A minibinder against D-alanyl-D-alanine dipeptidase

The binder covered a long stretch of D-alanyl-D-alanine dipeptidase from Flavobacteriia. This surface ran from the target's N-terminal segment, where basic side chains lay beside hydrophobic ones, across helices of mixed polar and nonpolar character, to a loop near the C terminus. All structures and binding outcomes here were computed predictions, and none was measured.

Target sequence: MRISFIYKTFFCLLVITQTVAQDFPLGFDSIANYLPNMVIELRYASSDNFIGRTVAGYQNPKKVLTIETLCALQKVQEVLKKKGMTLKLFDGYRPQTAVDDFIRWTQDPNDTLNKARYYPNSNKIELFDLGYIAKRSGHSRGSTLDITLVYSKGPSKGKELDMGSSWDFFGPISWIGTTVITNQQAANRKLLKEIMTSHGFLPYDKEWWHFTLKGEPFPNTYFNF

Starting binder: NIIKEIVEGLIDFYSQAANITFRQIRAIELYLEANPGDEDEEELEALAAILKRIFDIYVEILFILRKILRKLNGISDDDDPYR

Computed backbone of the complex, before any changes:
Amino acid sequence: MRISFIYKTFFCLLVITQTVAQDFPLGFDSIANYLPNMVIELRYASSDNFIGRTVAGYQNPKKVLTIETLCALQKVQEVLKKKGMTLKLFDGYRPQTAVDDFIRWTQDPNDTLNKARYYPNSNKIELFDLGYIAKRSGHSRGSTLDITLVYSKGPSKGKELDMGSSWDFFGPISWIGTTVITNQQAANRKLLKEIMTSHGFLPYDKEWWHFTLKGEPFPNTYFNF
Amino acid sequence: NIIKEIVEGLIDFYSQAANITFRQIRAIELYLEANPGDEDEEELEALAAILKRIFDIYVEILFILRKILRKLNGISDDDDPYR
Repeated sequence: MRISFIYKTFFCLLVITQTVAQDFPLGFDSIANYLPNMVIELRYASSDNFIGRTVAGYQNPKKVLTIETLCALQKVQEVLKKKGMTLKLFDGYRPQTAVDDFIRWTQDPNDTLNKARYYPNSNKIELFDLGYIAKRSGHSRGSTLDITLVYSKGPSKGKELDMGSSWDFFGPISWIGTTVITNQQAANRKLLKEIMTSHGFLPYDKEWWHFTLKGEPFPNTYFNF
Repeated sequence: NIIKEIVEGLIDFYSQAANITFRQIRAIELYLEANPGDEDEEELEALAAILKRIFDIYVEILFILRKILRKLNGISDDDDPYR
């Protein structure tokens, strides 16, 4: 064993003496540090979402998840890398402030900027009653994510797999049980669902992109950091 | 109750252990990224791999401890909210 290896090991392991200055609770950590190859596109931090503007709480979004979730996602990414793919994140941790902003938004009947794109067949109050918008969101617990697959190799590198509907399209075409998508779109959704469920995630029947870690560490806490 | 307090203390311990272990892995990875062709590269990569297995074990322990805590609080394993 070289002396240089011993000193390098000792130096790297001494990282525990550093103060961990975080603006998020113990049990969370940075997505980018755990998952450097995951594509992150937080659309609630832009106007490209069902609200049509930056959502409250997303001006400086915390790109974090619970450690248990990050660990499970590392295993998903290892499998996907072998398949020439990577995950793309549309939303992870969502502060309660943002969820409250969704509720306020539903109370303004004239604010329908992105209806055609995201909920053409529903009015805004129906989104709440149908379970697309709620007063408390699993995303605020830190172990829920909205994701898709992206090609990481080949001629389609950088492109999302065709899922048959876009993220946050609120309607029956987005349901896991839908019969109105092509065979290829169904195969792509099945790939995402199977790889996620084989690594401890539970799907949501109305949203092909939505997954929550089974046995999540904070099942009754809705954070607002 | 004493048992619940012990389980909560173990959860805190293993949460911190998992966090520290992951930061040690990142320190090794960052060192190797900054020093390509380092004479100790293979040994440091092997160390990082061992630490990753240890980290995964800590996370598995956390899943078990949180399941026990739910049972101590009277919460069913089948009451996992999807939202």

Each step made substitutions in the binder and was compared with the parent, the best design up to that point.

Step 1. K52→G with D80→N was predicted to be neutral, and the parent was kept. K52, in helix 2, had only grazed target Q74, as loop residue D80 had target L202, so there was probably little to lose. The variant could not be placed reliably on the target.

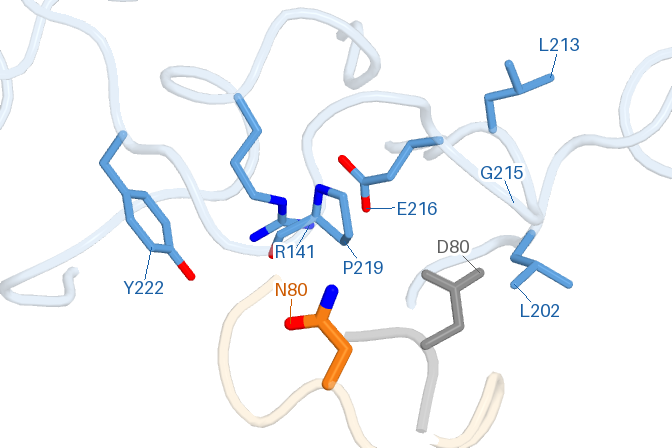
D80→N, with the variant laid onto the parent's pose near target R141, L202 and E216, showing the old side chain in gray, the new in orange and target residues in blue. Each close-up shows one of several predicted models, with close polar atoms joined by dashes; the text follows the consensus of the predictions, so the two can differ.

Step 2. F22→L with D40→N ranked lower. F22, in helix 1, had rested against target N33 and Y34. Loop residue D40 had formed salt bridges with target R2 and K8 and hydrogen bonds to S4 and the F5 backbone. Either change could have mattered, but the variant's pose was too uncertain to tell.

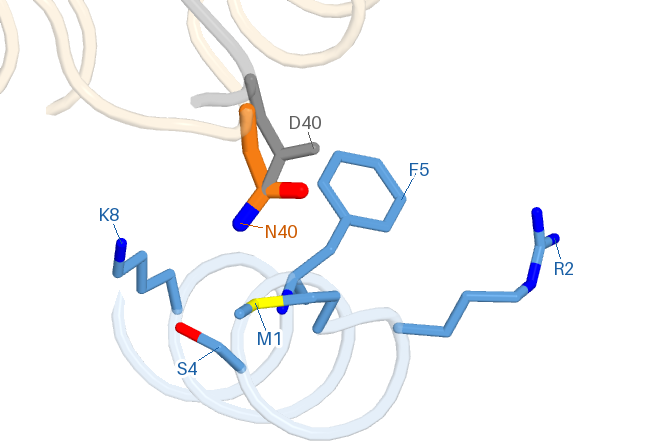
D40→N beside target R2, S4, F5 and K8.

Step 3. E43→D with F55→V left the ranking about level. In helix 2, E43 had paired with target R2, and F55 had lain against target Y34, I67 and C71. No dependable pose emerged, although the result suggested that a shorter acid and a smaller hydrophobe were tolerable.

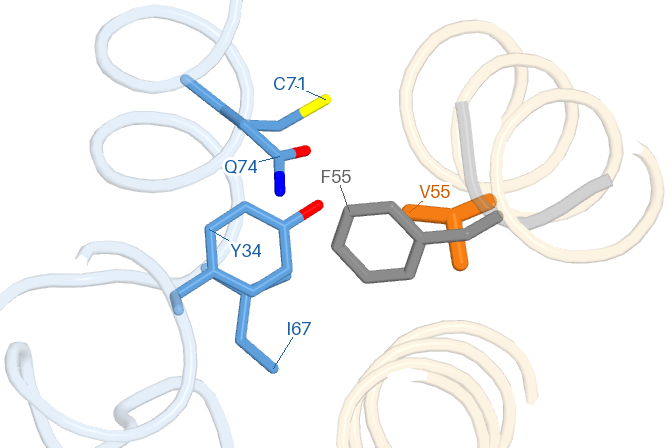
F55→V among target Y34, I67, C71 and Q74.

Step 4. R23→P with D40→N was predicted to be deleterious. R23, in helix 1, had made a salt bridge to target D29 and touched V20. Proline removed that charge and may have distorted the helix, but the new contacts were unresolved and its effect could not be separated from that of N40.

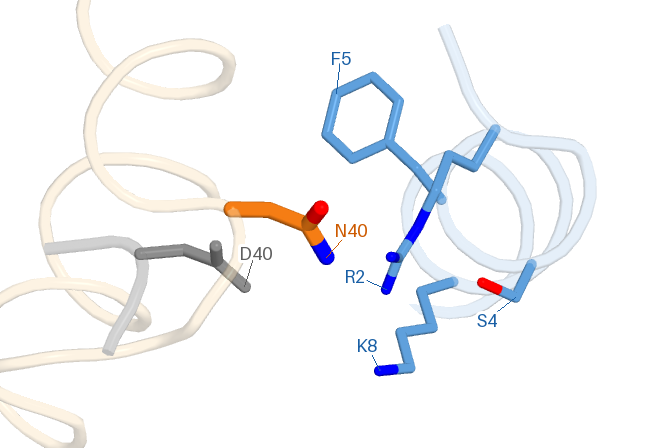
D40→N with target R2, S4, F5 and K8.

Step 5. E39→Q with R66→E made little difference. Loop residue E39 had hydrogen-bonded to target R2 and S4, while R66, in helix 2, had bridged to target E68. An acid facing E68 would ordinarily be unfavorable, and without a trustworthy pose this tolerance went unexplained.

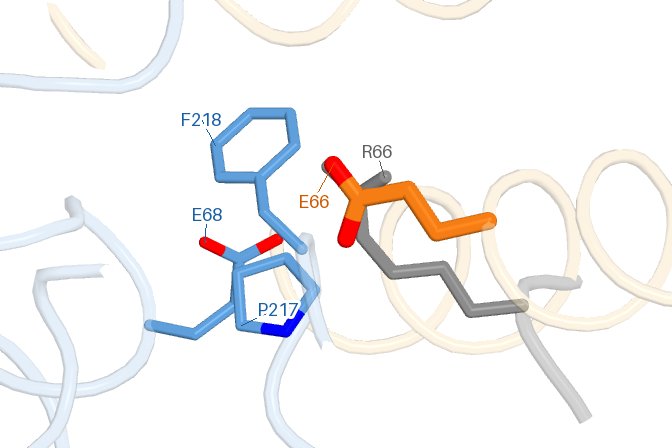
R66→E near target E68, P217 and F218.

Step 6. With L44→R and Y82→R, the design ranked lower. L44, in helix 2, had nestled against target F5 and K8, whereas Y82, in the tail, had scarcely reached target H210. Arginine at 44 plausibly suited that hydrophobic, positively charged patch poorly, though the variant's placement was uncertain.

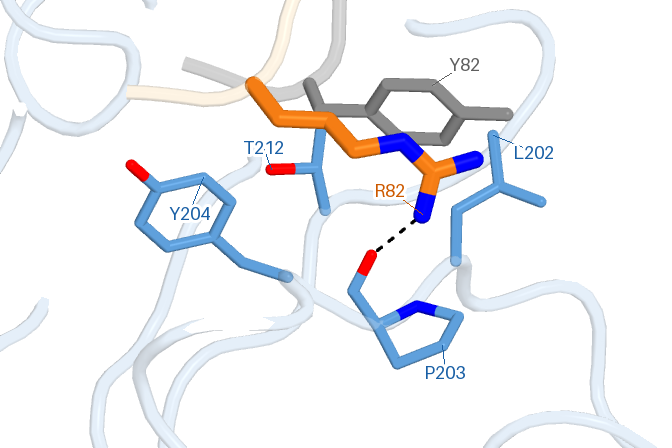
Y82→R near target L202, P203, Y204 and T212.

Step 7. A27→M with E43→M was predicted to be neutral. A27, in helix 1, had touched target C12, and methionine at 43 could not keep the salt bridge to target R2. That bridge therefore seemed dispensable here, although no reliable pose showed what replaced it.

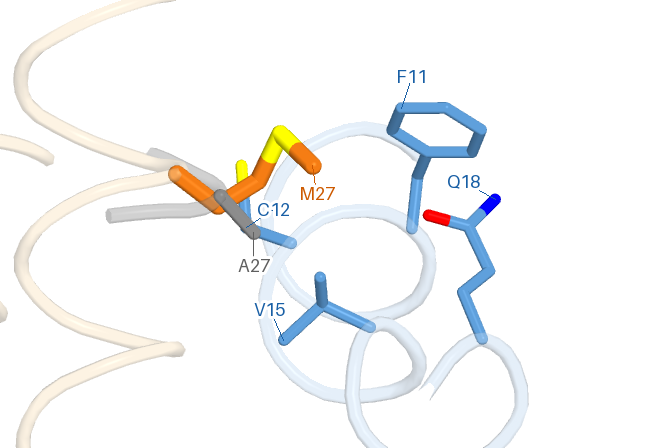
A27→M beside target F11, C12, V15 and Q18.

Step 8. D40→L with L44→T ranked lower, so the starting design remained the parent. Both original residues had contacted target F5 and K8. Leucine removed side-chain hydrogen bonding at 40, and threonine offered less nonpolar surface at 44. Either might explain the decline, as the new arrangement was unresolved.

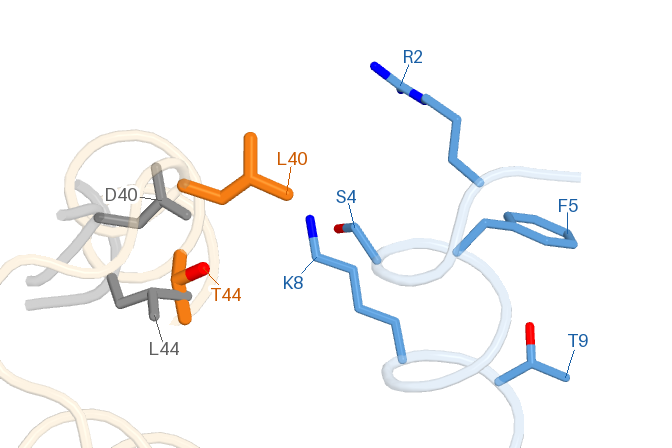
D40→L and L44→T by target R2, S4, F5, K8 and T9.

Step 9. With Q16→R and F22→M, the modelled interface improved greatly, and this variant became the parent. In helix 1, R16 lay against target L26, which Q16 had only brushed. M22 kept the contact with target Y34 but lost N33. Arginine's long aliphatic stem and methionine's flexibility may both have helped, though these modest changes did not fully explain so large a gain.

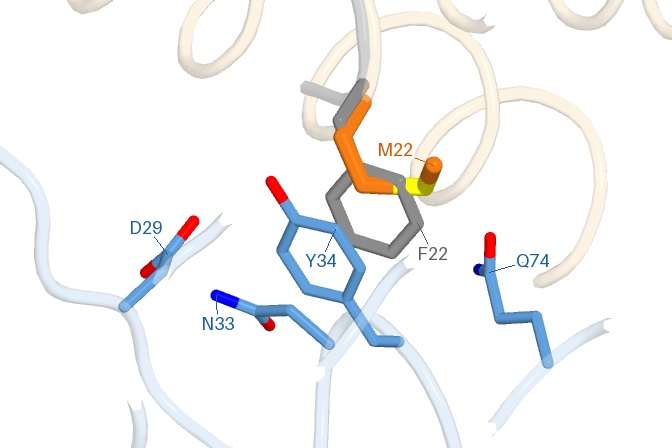
F22→M among target D29, N33, Y34 and Q74.

Step 10. Y31→F with D40→S ranked about the same and was not kept. F31, in helix 1, met target K8 as tyrosine had. S40 gave up the salt bridges but still touched target F5 and hydrogen-bonded to K8. A negative charge at 40 thus appeared unnecessary in this parent, and charge loss alone was a doubtful explanation for the earlier declines.

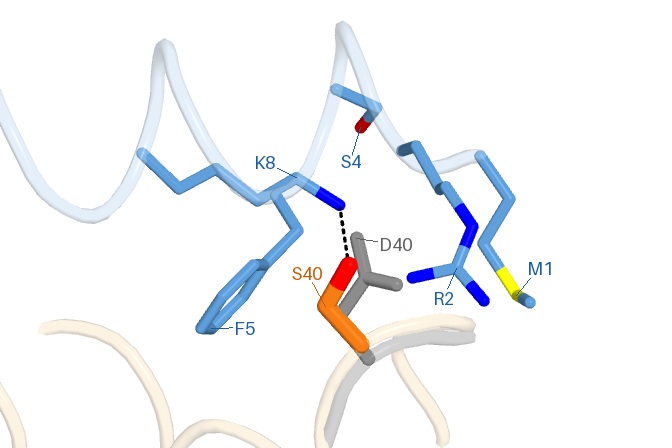
D40→S beside target R2, S4, F5 and K8.

Step 11. M22→Q with D80→Y was predicted to be beneficial, and both were carried forward. Q22 stayed against target Y34 and added hydrogen bonds to target Q74 and the N33 backbone, suggesting that an amide suited this partly polar site. Y80 settled against target E216 and P219, whereas D80 had only skimmed G138 and R141. Either substitution could have contributed.

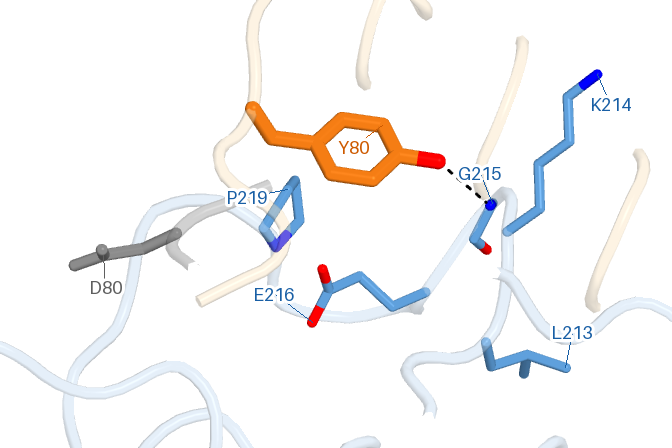
D80→Y near target G215, E216 and P219, with the old binder laid onto the new pose.

Step 12. The modelled interface deteriorated with R16→A and E43→R. Alanine hardly reached target L26, and R43 put a positive charge beside target R2, where there had been a salt bridge. Binder E39 also lost its hydrogen bonds. Since aspartate and methionine had been tolerated at 43, repulsion was a likelier cause than the missing bridge, alongside the reduced contact at 16.

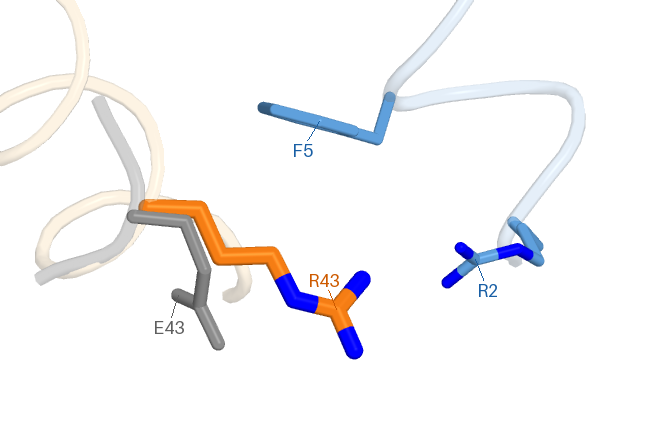
E43→R beside target R2 and F5.

Step 13. R26→K with I28→L, both in helix 1, ranked far lower. R26 had leaned on target N33 and P36, but lysine only grazed A32 and N33. L28 preserved the contact with target C12. The loss of arginine's broad guanidinium surface was the more visible change, but neither substitution was isolated and the size of the drop remained unexplained.

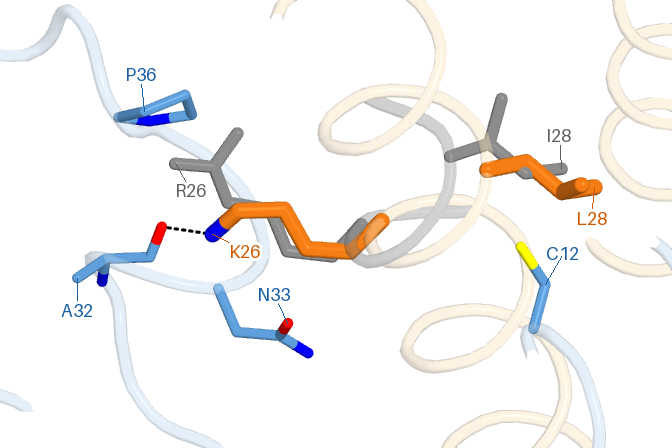
R26→K and I28→L with target C12, A32, N33 and P36.

Step 14. L62→Y with F63→M, in helix 2, was predicted to be deleterious, and the parent stood. Y62 gained contact with target I67 and a hydrogen bond to E68. M63 reached target C71 but lost L213, while binder S15, Q24 and R26 also shed contacts. The local gains may have come at the expense of fit elsewhere.

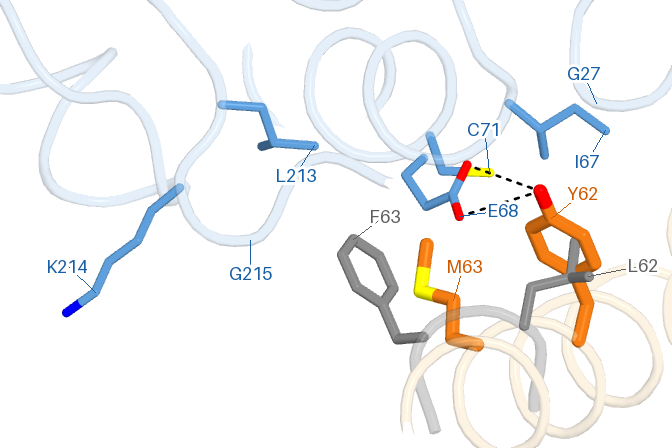
L62→Y and F63→M among target I67, E68, C71 and L213.

Step 15. N19→A with F55→M ranked higher and became the parent. Position 19, in helix 1, stayed at the fringe of target D29 and Y34. M55 only brushed target Y34 and C71, where phenylalanine had sat closely. The contacts did not explain the gain, though both new residues generally favor helices.

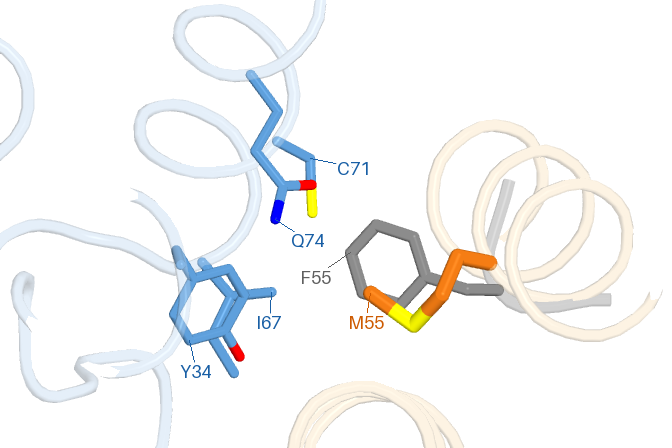
F55→M among target Y34, I67, C71 and Q74.

Step 16. Y31→E with Y80→N was predicted to be neutral and was not adopted. E31 largely withdrew from target K8, and position 80 exchanged target E216 for L202 and T212. Neither ring seemed essential, which hinted, without proving it, that Q22 had mattered more in step 11.

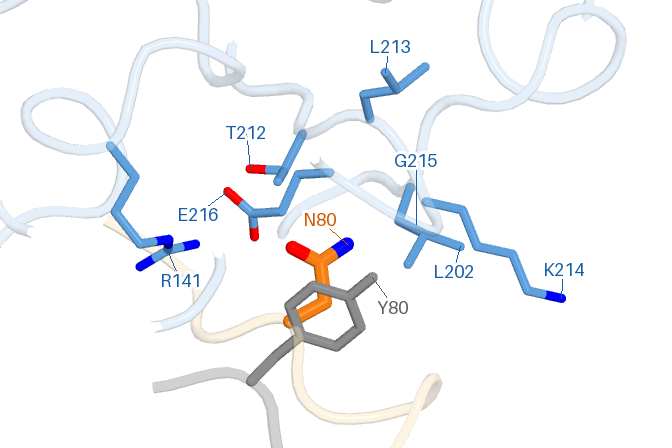
Y80→N near target L202, T212 and E216.

The best design came from step 15 and ranked far higher than the start. It carried Q16→R, N19→A, F22→Q, F55→M and D80→Y, and its interface was predicted with confidence.

Final binder: NIIKEIVEGLIDFYSRAAAITQRQIRAIELYLEANPGDEDEEELEALAAILKRIMDIYVEILFILRKILRKLNGISDDDYPYR

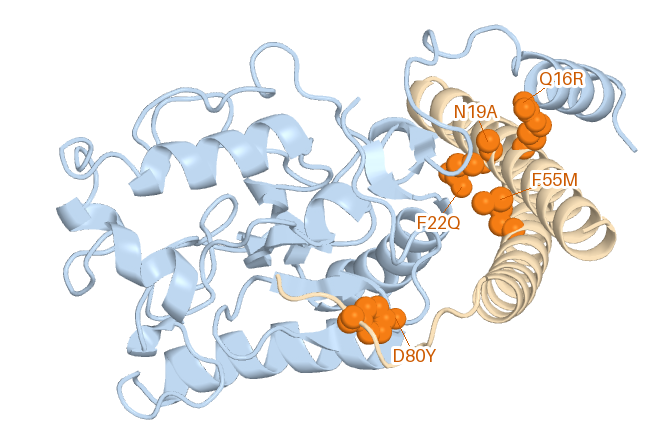
The final complex, with the target pale blue, the binder pale orange and side chains that differ from the start as orange spheres.

Because substitutions came in pairs, the preferences of single positions remained inferences. Along binder helix 1, the predictions favored a long side chain at 16 against target L26, and glutamine at 22 to touch target Y34 while hydrogen-bonding to N33 and Q74. They also favored keeping arginine at 23 opposite target D29, arginine at 26 against P36 and isoleucine at 28 against C12. At the target's basic N terminus, they favored a small polar residue, aspartate or serine, at binder position 40 and leucine at 44. In helix 2, L62 and F63 were best retained against target E68, with F63 also reaching L213. Alanine at 19 with methionine at 55 was preferred, while positions 31 and 80 tolerated variety.

The changes to avoid, according to the predictions, were positive charge at binder positions 43 or 44, proline at 23, a very short side chain at 16, and even seemingly conservative replacements of R26 and I28 together.